# Reading a minibinder's interface with ribosomal protein L7/L12

A phenylalanine sits on a strand of our target, with three side chains of a 75-residue minibinder gathered against it. The target is bacterial 50S ribosomal protein L7/L12, and the site spreads from that ring across neighbouring loops and a long helix. Nobody has measured binding here: every structure and outcome is a computed prediction.

Target sequence: MERDKLHLLKKVIESAENSIISAKEIIADMEGKPVKESRAIKEKAQNLSELEKDRVIEGVFDGESMIGPDNNVYPVHPNYASKSKLIPGDILKLTIDNEGSFIFKQIEPAPRKQITGELVEDNGDFRVIAEGKAYKVLLASITYYKASAGDTVVITVPEEDTENEWAAVENIIKKS

Starting binder: DEEEELRRKIDEMRRILSQLWRRFPRQGYREFGEDEEEFDYIYQVFQYLFQMNYYLRRGEFEEALRVMERLRELQ

Modelled complex:
């Protein structure tokens, strides 16, 4: 690596480290459960083309993020994921525009089905109990629909039974 | 060596960002409630940090620097 590029790299890394410290302070309690990675999603992502032209990246939605080739994680805005009804296995295209914004598009939906369940809450985490499974749902969807524990929820899930426990909230039927 | 250490830092940054991102939406919605402006600000910070990491991993250091400058202007 050239000396000039090394100086730029160090400067960028130091700035990023400072911004991460600030982000940690905003998110006061960063202790939580380890991120669970789905083998099926990682395998699907590895089968995607690694075309790196024009800052276009294809990846697989895992319920919260896009997983690209080589297991890279890309942040999907939860409002976009919620409004777009993304489920694990959906193939997304990320374009990094001239202003540096991440622009996501769904380009291949995973096979899916709708099922009905009951919304439950445990310590601020929401799940929908449907067909003998507890599905995780995005908090952005709960906020958008103003849903409460006990509500009936229509969720969209991958048609094939997978290890990934995420579902998209399709609709809420309020209990009262 | 120095290059290997920097590569380890870039990789560590990717891991940390992934962990923070997976927790932020939950904590962000709890902490900020209906303040969409504050949530979107923090999402933009994460977006820039992930972009910096993306460019660093590819050796596109001048692009990473430009993202760094946008992040500083945001703050």
């Amino acid at each position: 690596m050239e000396r000039d590029k090394l100086h730029l790299l160090k400067k960028v890394i130091e700035s990023a480290e400072n911004s991460i410290i600030s982000a940690k302070e905003i998110i006061a309690d960063m202790e939580g459960k380890p991120v669970k990675e789905s083998r099926a999603i990682k395998e699907k992502a590895q089968n995607l083309s690694e075309l790196e032209k024009d800052r276009v990246i294809e990846g697989v939605f895992d319920g919260e993020s896009m997983i690209g080739p080589d297991n890279n994680v890309y942040p999907v805005h939860p409002n976009y994921a919620s409004k777009s009804k993304l489920i694990p296995g959906d193939i997304l295209k990320l374009t990094i525009d001239n202003e540096g914004s991440f622009i996501f598009k769904q380009i291949e939906p995973a096979p899916r089905k709708q099922i009905t369940g009951e919304l439950v809450e445990d310590n601020g985490d929401f799940r929908v109990i449907a067909e003998g499974k507890a599905y995780k749902v995005l908090l952005a969807s709960i906020t958008y629909y103003k849903a409460s524990a006990g509500d009936t929820v229509v969720i969209t899930v991958p048609e094939e039974d997978t290890e990934n426990e995420w579902a998209a909230v399709e609709n809420i039927i309020k209990k009262s | 060596d120095e290059e290997e250490e920097l590569r380890r830092k870039i990789d560590e940054m990717r891991r940390i960002l992934s962990q923070l991102w997976r927790r932020f939406p939950r904590q962000g919605y709890r902490e900020f409630g209906e303040d969409e402006e504050e949530f979107d600000y923090i999402y933009q910070v994460f977006q820039y940090l992930f972009q910096m990491n993306y460019y660093l991993r590819r050796g596109e250091f001048e692009e990473a620097l430009r993202v760094m400058e946008r992040l500083r202007e945001l703050q």

That phenylalanine is target Phe102, met by Gln47, Phe50 and Gln51 on the second of the binder's three helices. Each round changes binder residues in the best design so far, which we call the template.

## Round 1: Arg22 to His

Does Arg22 to His compromise binding relative to the template?

Prediction: Yes, it does, so the template stays.

On helix 1, Arg22 touches target Val35 and forms salt bridges with target Asp62 and Glu64. Histidine, shorter and mostly neutral, probably cannot replace those bridges, though the variant has no reliable pose to inspect.

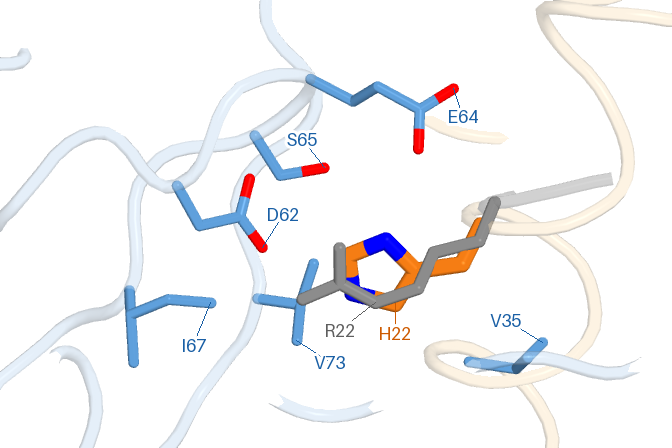
Arg22 to His near target Val35, Asp62 and Glu64, with the old side chain gray, the new one orange and target residues blue. Dashes in these pictures mark polar contacts in a single prediction; the text counts only contacts that most of the models share.

## Round 2: Tyr43 to Asn, Phe46 to Tyr, Arg58 to Lys

Would you call Tyr43 to Asn, Phe46 to Tyr and Arg58 to Lys a gain or a loss?

Prediction: Seemingly a large loss, which we discard.

All three lie on helix 2. Tyr43 covers target Pro75 through His77 and hydrogen-bonds to their backbone, Arg58 pairs with target Glu52, and Phe46 has no steady partner. Losing the Tyr43 ring is a plausible cause, but the changes arrive together and the variant's placement is uncertain.

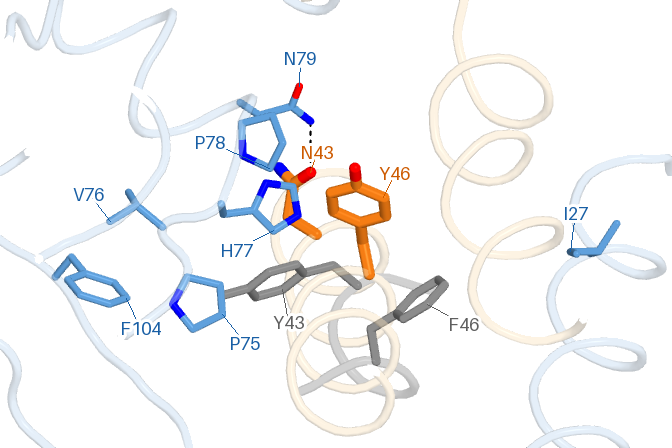
Tyr43 to Asn and Phe46 to Tyr near target Ile27, Pro75, Val76 and His77.

## Round 3: Arg23 to Ile

Is the Arg23 to Ile version a better binder than the template?

Prediction: No, they are on par, and Arg23 stays.

Isoleucine gives up a hydrogen bond from helix 1 to the backbone of target Met30. The binder shifts, losing packing on target Ala16 and Val35 but gaining it on target Ser22 and Ile26, which may compensate.

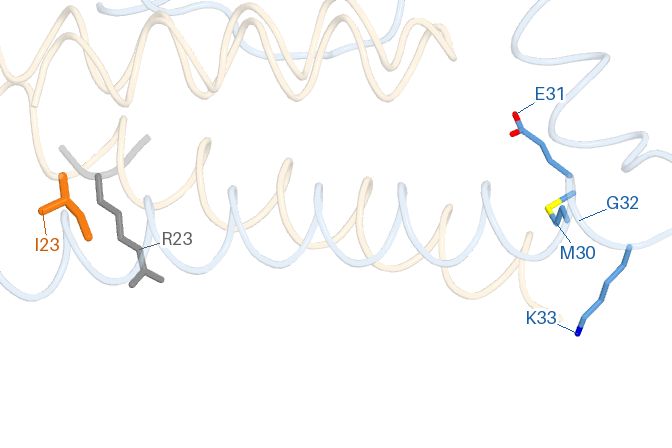
Arg23 to Ile beside target Met30 through Lys33.

## Round 4: Arg57 to Ala

Is binding preserved with Arg57 to Ala?

Prediction: No, it is reduced, so we keep Arg57.

This helix 2 arginine hydrogen-bonds to target Asn72, which alanine's methyl group cannot do. That may explain the loss, although no dependable pose confirms it.

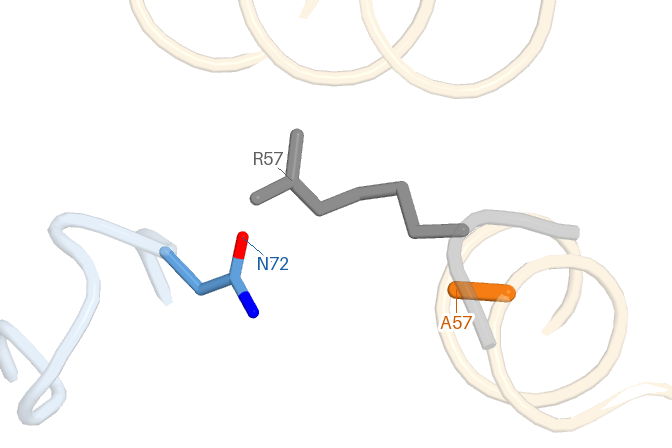
Arg57 to Ala beside target Asn72.

## Round 5: Glu3 to Met, Ile10 to Val, Phe50 to Pro

Do Glu3 to Met, Ile10 to Val and Phe50 to Pro compromise binding?

Prediction: Yes, severely, and the template stands.

On helix 1, Glu3 has no steady contact and Ile10 touches target Leu9. Phe50 rests against target Val73 and Pro75. Proline removes that ring and tends to break helices, making it our main suspect, but it is not tested alone and the variant cannot be placed reliably.

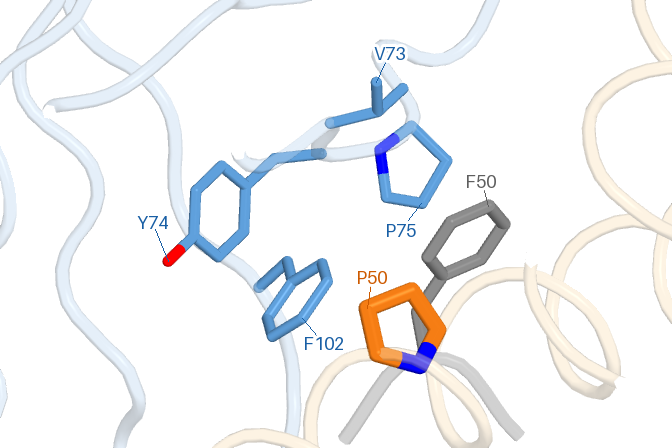
Phe50 to Pro, laid onto the earlier pose, near target Val73, Pro75 and Phe102.

## Round 6: Val45 to Ile, Gln47 to Arg, Tyr55 to Phe

What do you make of Val45 to Ile, Gln47 to Arg and Tyr55 to Phe: gain or loss?

Prediction: Seemingly a gain, and this becomes the template.

Along helix 2, Arg47 still lies against target Phe102, but its hydrogen bond moves from that residue's backbone to target Gly100's. Phe55 keeps target Arg55 and adds target Ile96, a nonpolar neighbour that may prefer a ring without a hydroxyl. Position 45 makes no steady contact either way. We cannot divide the credit.

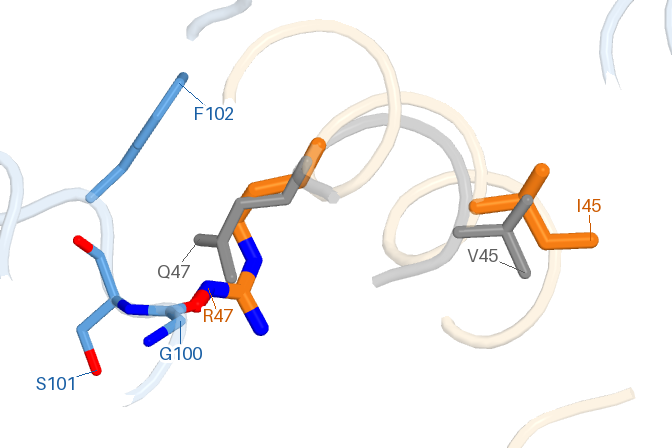
Gln47 to Arg and Val45 to Ile, with target Gly100, Ser101 and Phe102.

## Round 7: Met68 to Gln

Does Met68 to Gln make a better binder than the template?

Prediction: Yes, it does, and we carry it forward.

On helix 3, methionine touches target Lys11, Val12 and Ser15. Glutamine keeps only the serine but hydrogen-bonds to it, so a polar partner apparently suits this spot. Elsewhere, binder Arg14 reaches target Asn72.

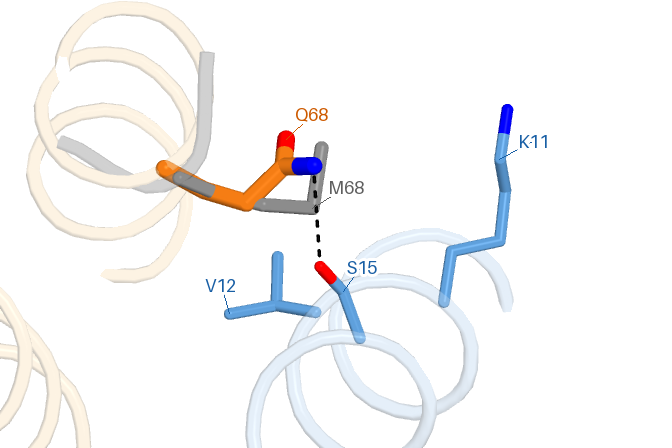
Met68 to Gln beside target Lys11, Val12 and Ser15.

## Round 8: Glu34 to Phe

Is binding preserved in the Glu34 to Phe variant?

Prediction: Preserved and improved, so Phe34 joins the template.

In the loop after helix 1, glutamate has no steady partner, whereas phenylalanine settles against target Met30, a natural match for an aromatic ring. Binder Pro25 also meets that methionine, and binder Arg23 and Gln27 gain hydrogen bonds to target Gly32 and Glu64, respectively. The ring may help seat the whole loop.

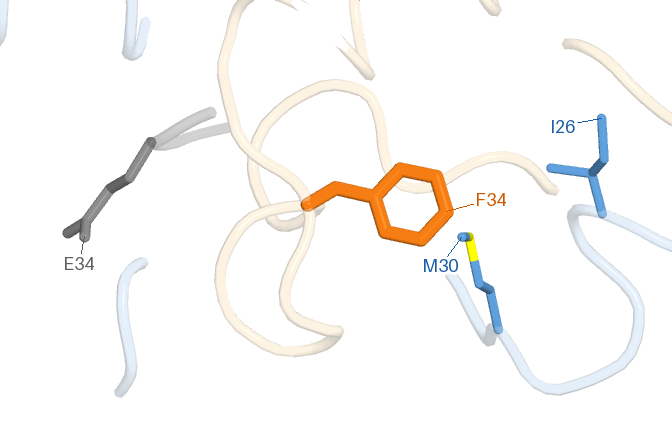
Glu34 to Phe near target Ile26 and Met30, with the old binder laid onto the new pose.

## Round 9: Pro25 to Ala, Gln27 to Gly, Phe61 to Tyr

Do Pro25 to Ala, Gln27 to Gly and Phe61 to Tyr weaken binding?

Prediction: Yes, greatly, and none is kept.

The binder moves, and all three positions lose their target partners: Met30 for Pro25; Glu64, Leu138, Leu139 and Trp166 for Gln27; and Met1, Leu8 and Leu9 for Phe61 on helix 3. Removing proline while adding glycine may loosen the loop, but this round isolates no cause.

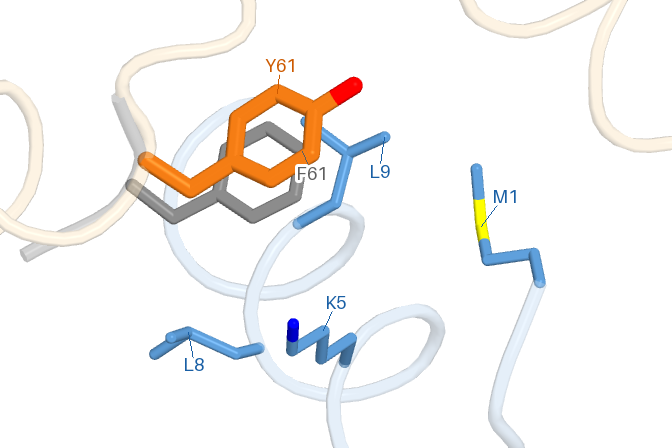
Phe61 to Tyr with target Met1, Lys5, Leu8 and Leu9.

## Round 10: Ile16 to Glu, Tyr48 to Leu, Leu65 to Glu

Are Ile16 to Glu, Tyr48 to Leu and Leu65 to Glu a gain or a loss, in your view?

Prediction: Seemingly a wash, leaving the template unchanged.

Where Ile16 only grazes target Ile20 and Lys24, glutamate packs against both and forms a salt bridge with the lysine. Meanwhile Leu48 nearly loses target Gly100, and Glu65 trades target Val12 for Leu8. Gains and losses may cancel.

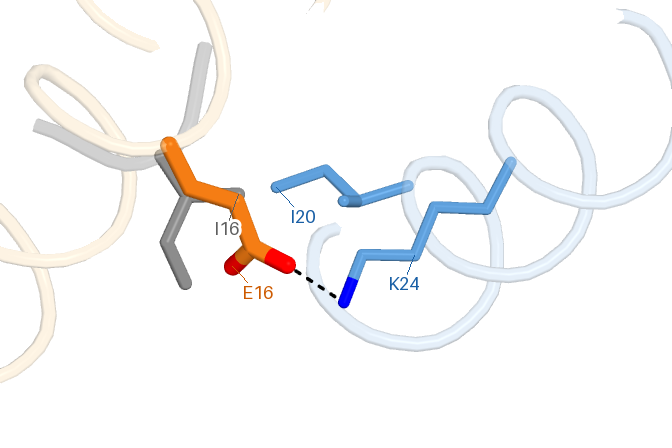
Ile16 to Glu beside target Ile20 and Lys24.

## Round 11: Lys9 to Ala, Leu20 to Val, Arg47 to Glu

Is the version with Lys9 to Ala, Leu20 to Val and Arg47 to Glu the better binder?

Prediction: No, it is poorer, and we drop it.

Ala9 still touches target Ile13, and Val20 keeps target Lys24 while exchanging target Ile27 for Ile20. Glu47 cannot donate arginine's hydrogen bond to target Gly100 and only brushes target Phe102. That could explain the decline, though the helix 1 changes may contribute.

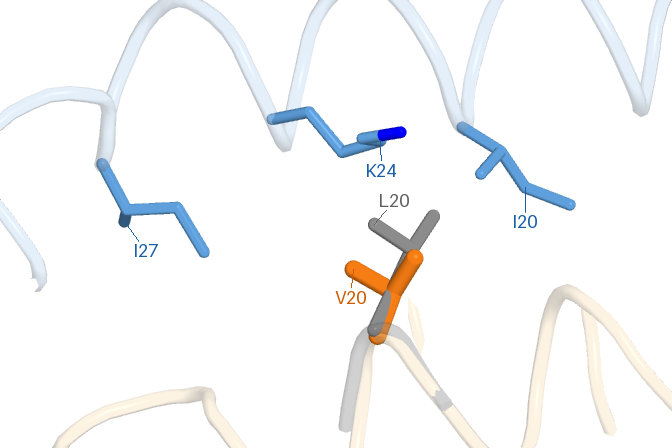
Leu20 to Val near target Ile20, Lys24 and Ile27.

## Round 12: Phe61 to Tyr

Is binding preserved with Phe61 to Tyr alone?

Prediction: Yes, essentially preserved, and Phe61 stays.

Tyrosine holds target Leu9 but lets go of target Met1 and Leu8 at no evident cost. This points toward the loop changes as the trouble in round 9.

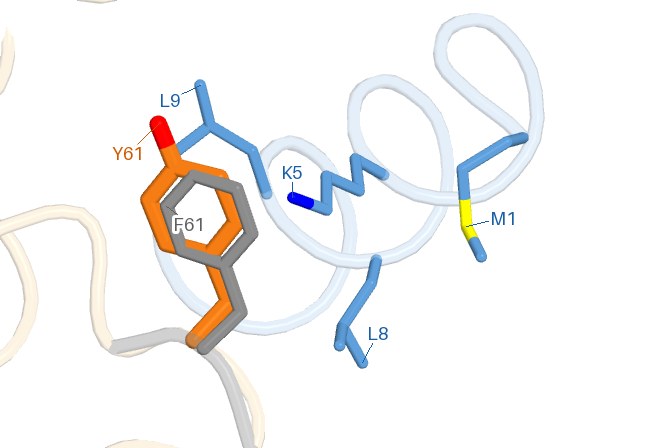
Phe61 to Tyr near target Met1, Leu8 and Leu9.

## Round 13: Arg14 to Tyr

Does Arg14 to Tyr compromise binding?

Prediction: Yes, it does, so Arg14 remains.

On helix 1, tyrosine keeps the contact with target Asn72 and even adds a hydrogen bond to the backbone of target Val73. These local contacts do not explain the loss, though others lost with target Met1 and Glu52 might.

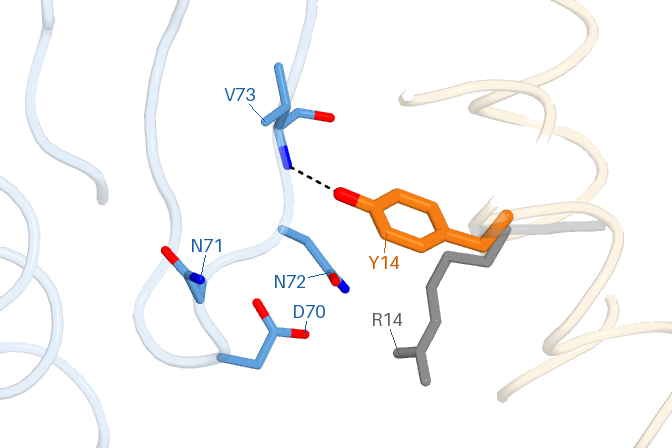
Arg14 to Tyr beside target Asp70 through Val73.

## Round 14: Phe32 to Tyr, Gln44 to Glu, Gln51 to Leu

Would you expect a gain or a loss from Phe32 to Tyr, Gln44 to Glu and Gln51 to Leu?

Prediction: Seemingly a gain, and all three enter the template.

In the loop, Tyr32 stays on target Met30, reaches target Asp29 and hydrogen-bonds to the backbone of target Glu31. Leu51 gives up a hydrogen bond to target Asp97 but offers a nonpolar surface to target Ile96, Gly100 and Phe102. Glu44 loses a faint contact with target His77. Both the new bond and the greasier packing could help, but neither is isolated.

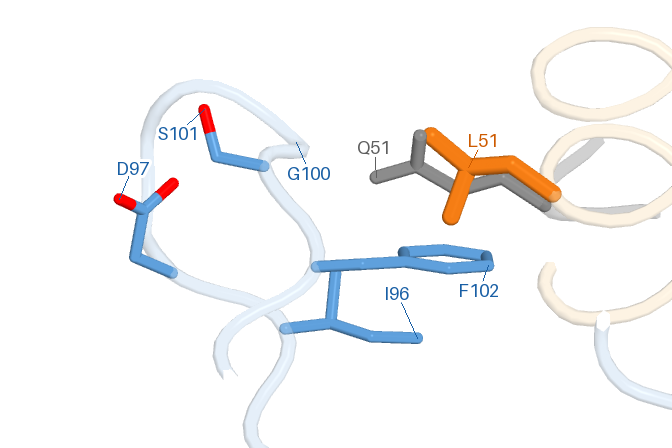
Gln51 to Leu among target Ile96, Asp97, Gly100 and Phe102.

## Round 15: Tyr32 to Ala

Is the Tyr32 to Ala version a better binder than the template?

Prediction: No, it is far poorer, so we keep Tyr32.

Alanine loses the hold on target Asp29, Met30 and Glu31, and hydrogen bonds from binder Arg23 and Gln27 disappear too. The large side chain appears to anchor the loop, although this test cannot separate ring from hydroxyl.

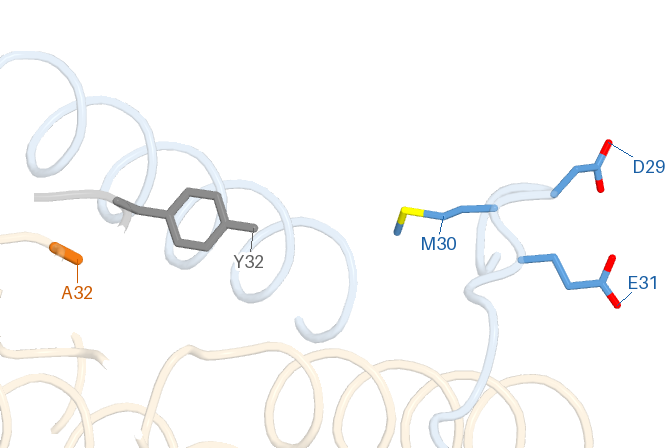
Tyr32 to Ala beside target Asp29, Met30 and Glu31.

## Round 16: Phe61 to Tyr

Is binding preserved when the present template takes Phe61 to Tyr?

Prediction: Yes, essentially preserved, and the template stays.

Tyrosine keeps target Lys5, Leu8 and Leu9, losing only target Met1. Either ring seems to serve, with no benefit from the hydroxyl.

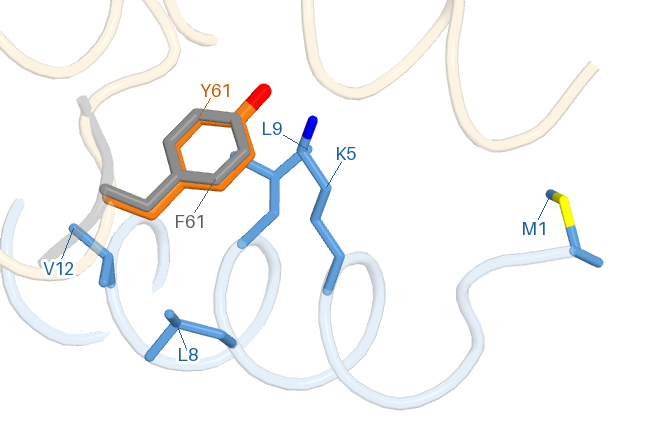
Phe61 to Tyr among target Met1, Lys5, Leu8, Leu9 and Val12.

## Round 17: Glu31 to Lys

Does the binder's Glu31 to Lys compromise binding?

Prediction: No, it matches the template, which we retain.

This loop glutamate touches target Asn123 and Gly124, close to the like charge of target Glu121. Lysine removes that pairing and hydrogen-bonds to the backbone of target Asn123. Why no gain? Perhaps water already screens the repulsion.

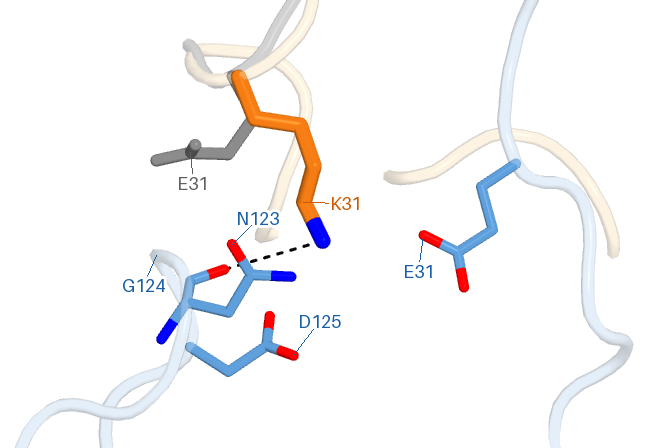
Binder Glu31 to Lys near target Asn123, Gly124 and Asp125.

## Round 18: Tyr29 to Asp, Met52 to Val, Phe61 to Tyr

Are Tyr29 to Asp, Met52 to Val and Phe61 to Tyr a gain or a loss?

Prediction: Seemingly a large loss, and we discard them.

Tyr29 leans on target Leu139, whereas aspartate touches target Asn123 and brings its negative charge near target Glu31. Val52 scarcely reaches target Val12 and Ala16, which methionine covers. Tyr61 keeps its contacts and is neutral alone, so suspicion falls on the other two changes.

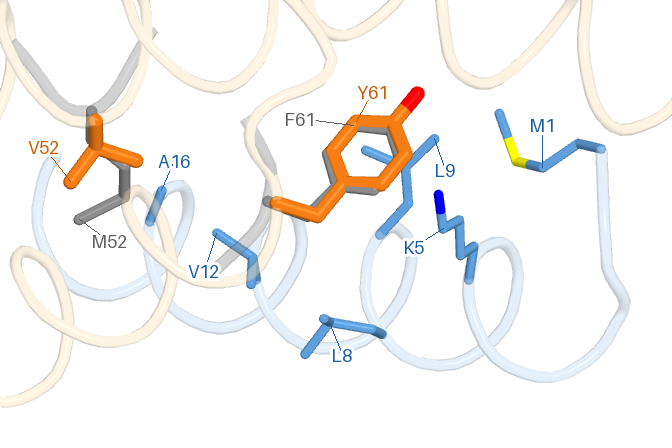
Phe61 to Tyr and Met52 to Val near target Leu8, Leu9, Val12 and Ala16.

## What does this target want?

The best design comes from round 14 and is predicted to bind far better than the start. It carries Phe32 to Tyr, Glu34 to Phe, Gln44 to Glu, Val45 to Ile, Gln47 to Arg, Gln51 to Leu, Tyr55 to Phe and Met68 to Gln.

Final binder: DEEEELRRKIDEMRRILSQLWRRFPRQGYREYGFDEEEFDYIYEIFRYLFLMNYFLRRGEFEEALRVQERLRELQ

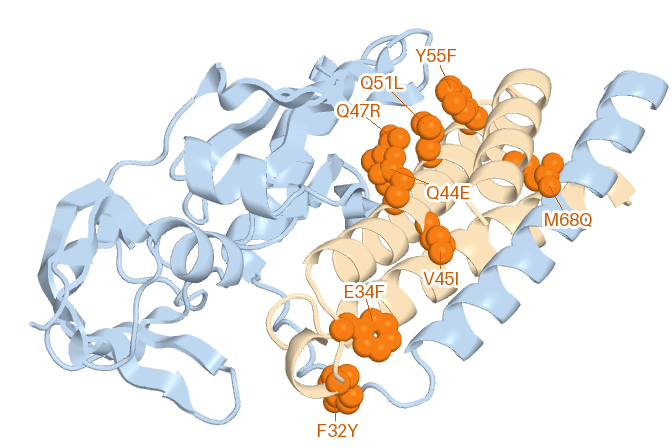
The final complex, with the target pale blue, the binder pale orange and side chains that differ from the start as orange spheres.

Where single changes give the clearest evidence, the predictions favor aromatic rings at binder positions 32 and 34 against target Met30, glutamine at 68 facing target Ser15, arginines at 14 and 57 near target Asn72, and arginine at 22 near the target's acidic residues.

Less certainly, because the changes come in groups, they favor rings at binder positions 43 and 50 around target Pro75, with Arg47 and Leu51 against target Phe102. They also favor a long nonpolar side chain at 52 on the target's helix, and a loop that keeps Pro25, Gln27 and Tyr29.

Binder positions 23, 31 and 61 tolerate the alternatives tried, and an added hydrogen bond or salt bridge does not guarantee a predicted gain. The predictions argue against shrinking the anchoring side chains and, more tentatively, against proline within helix 2 or acidic residues at binder positions 29 and 47.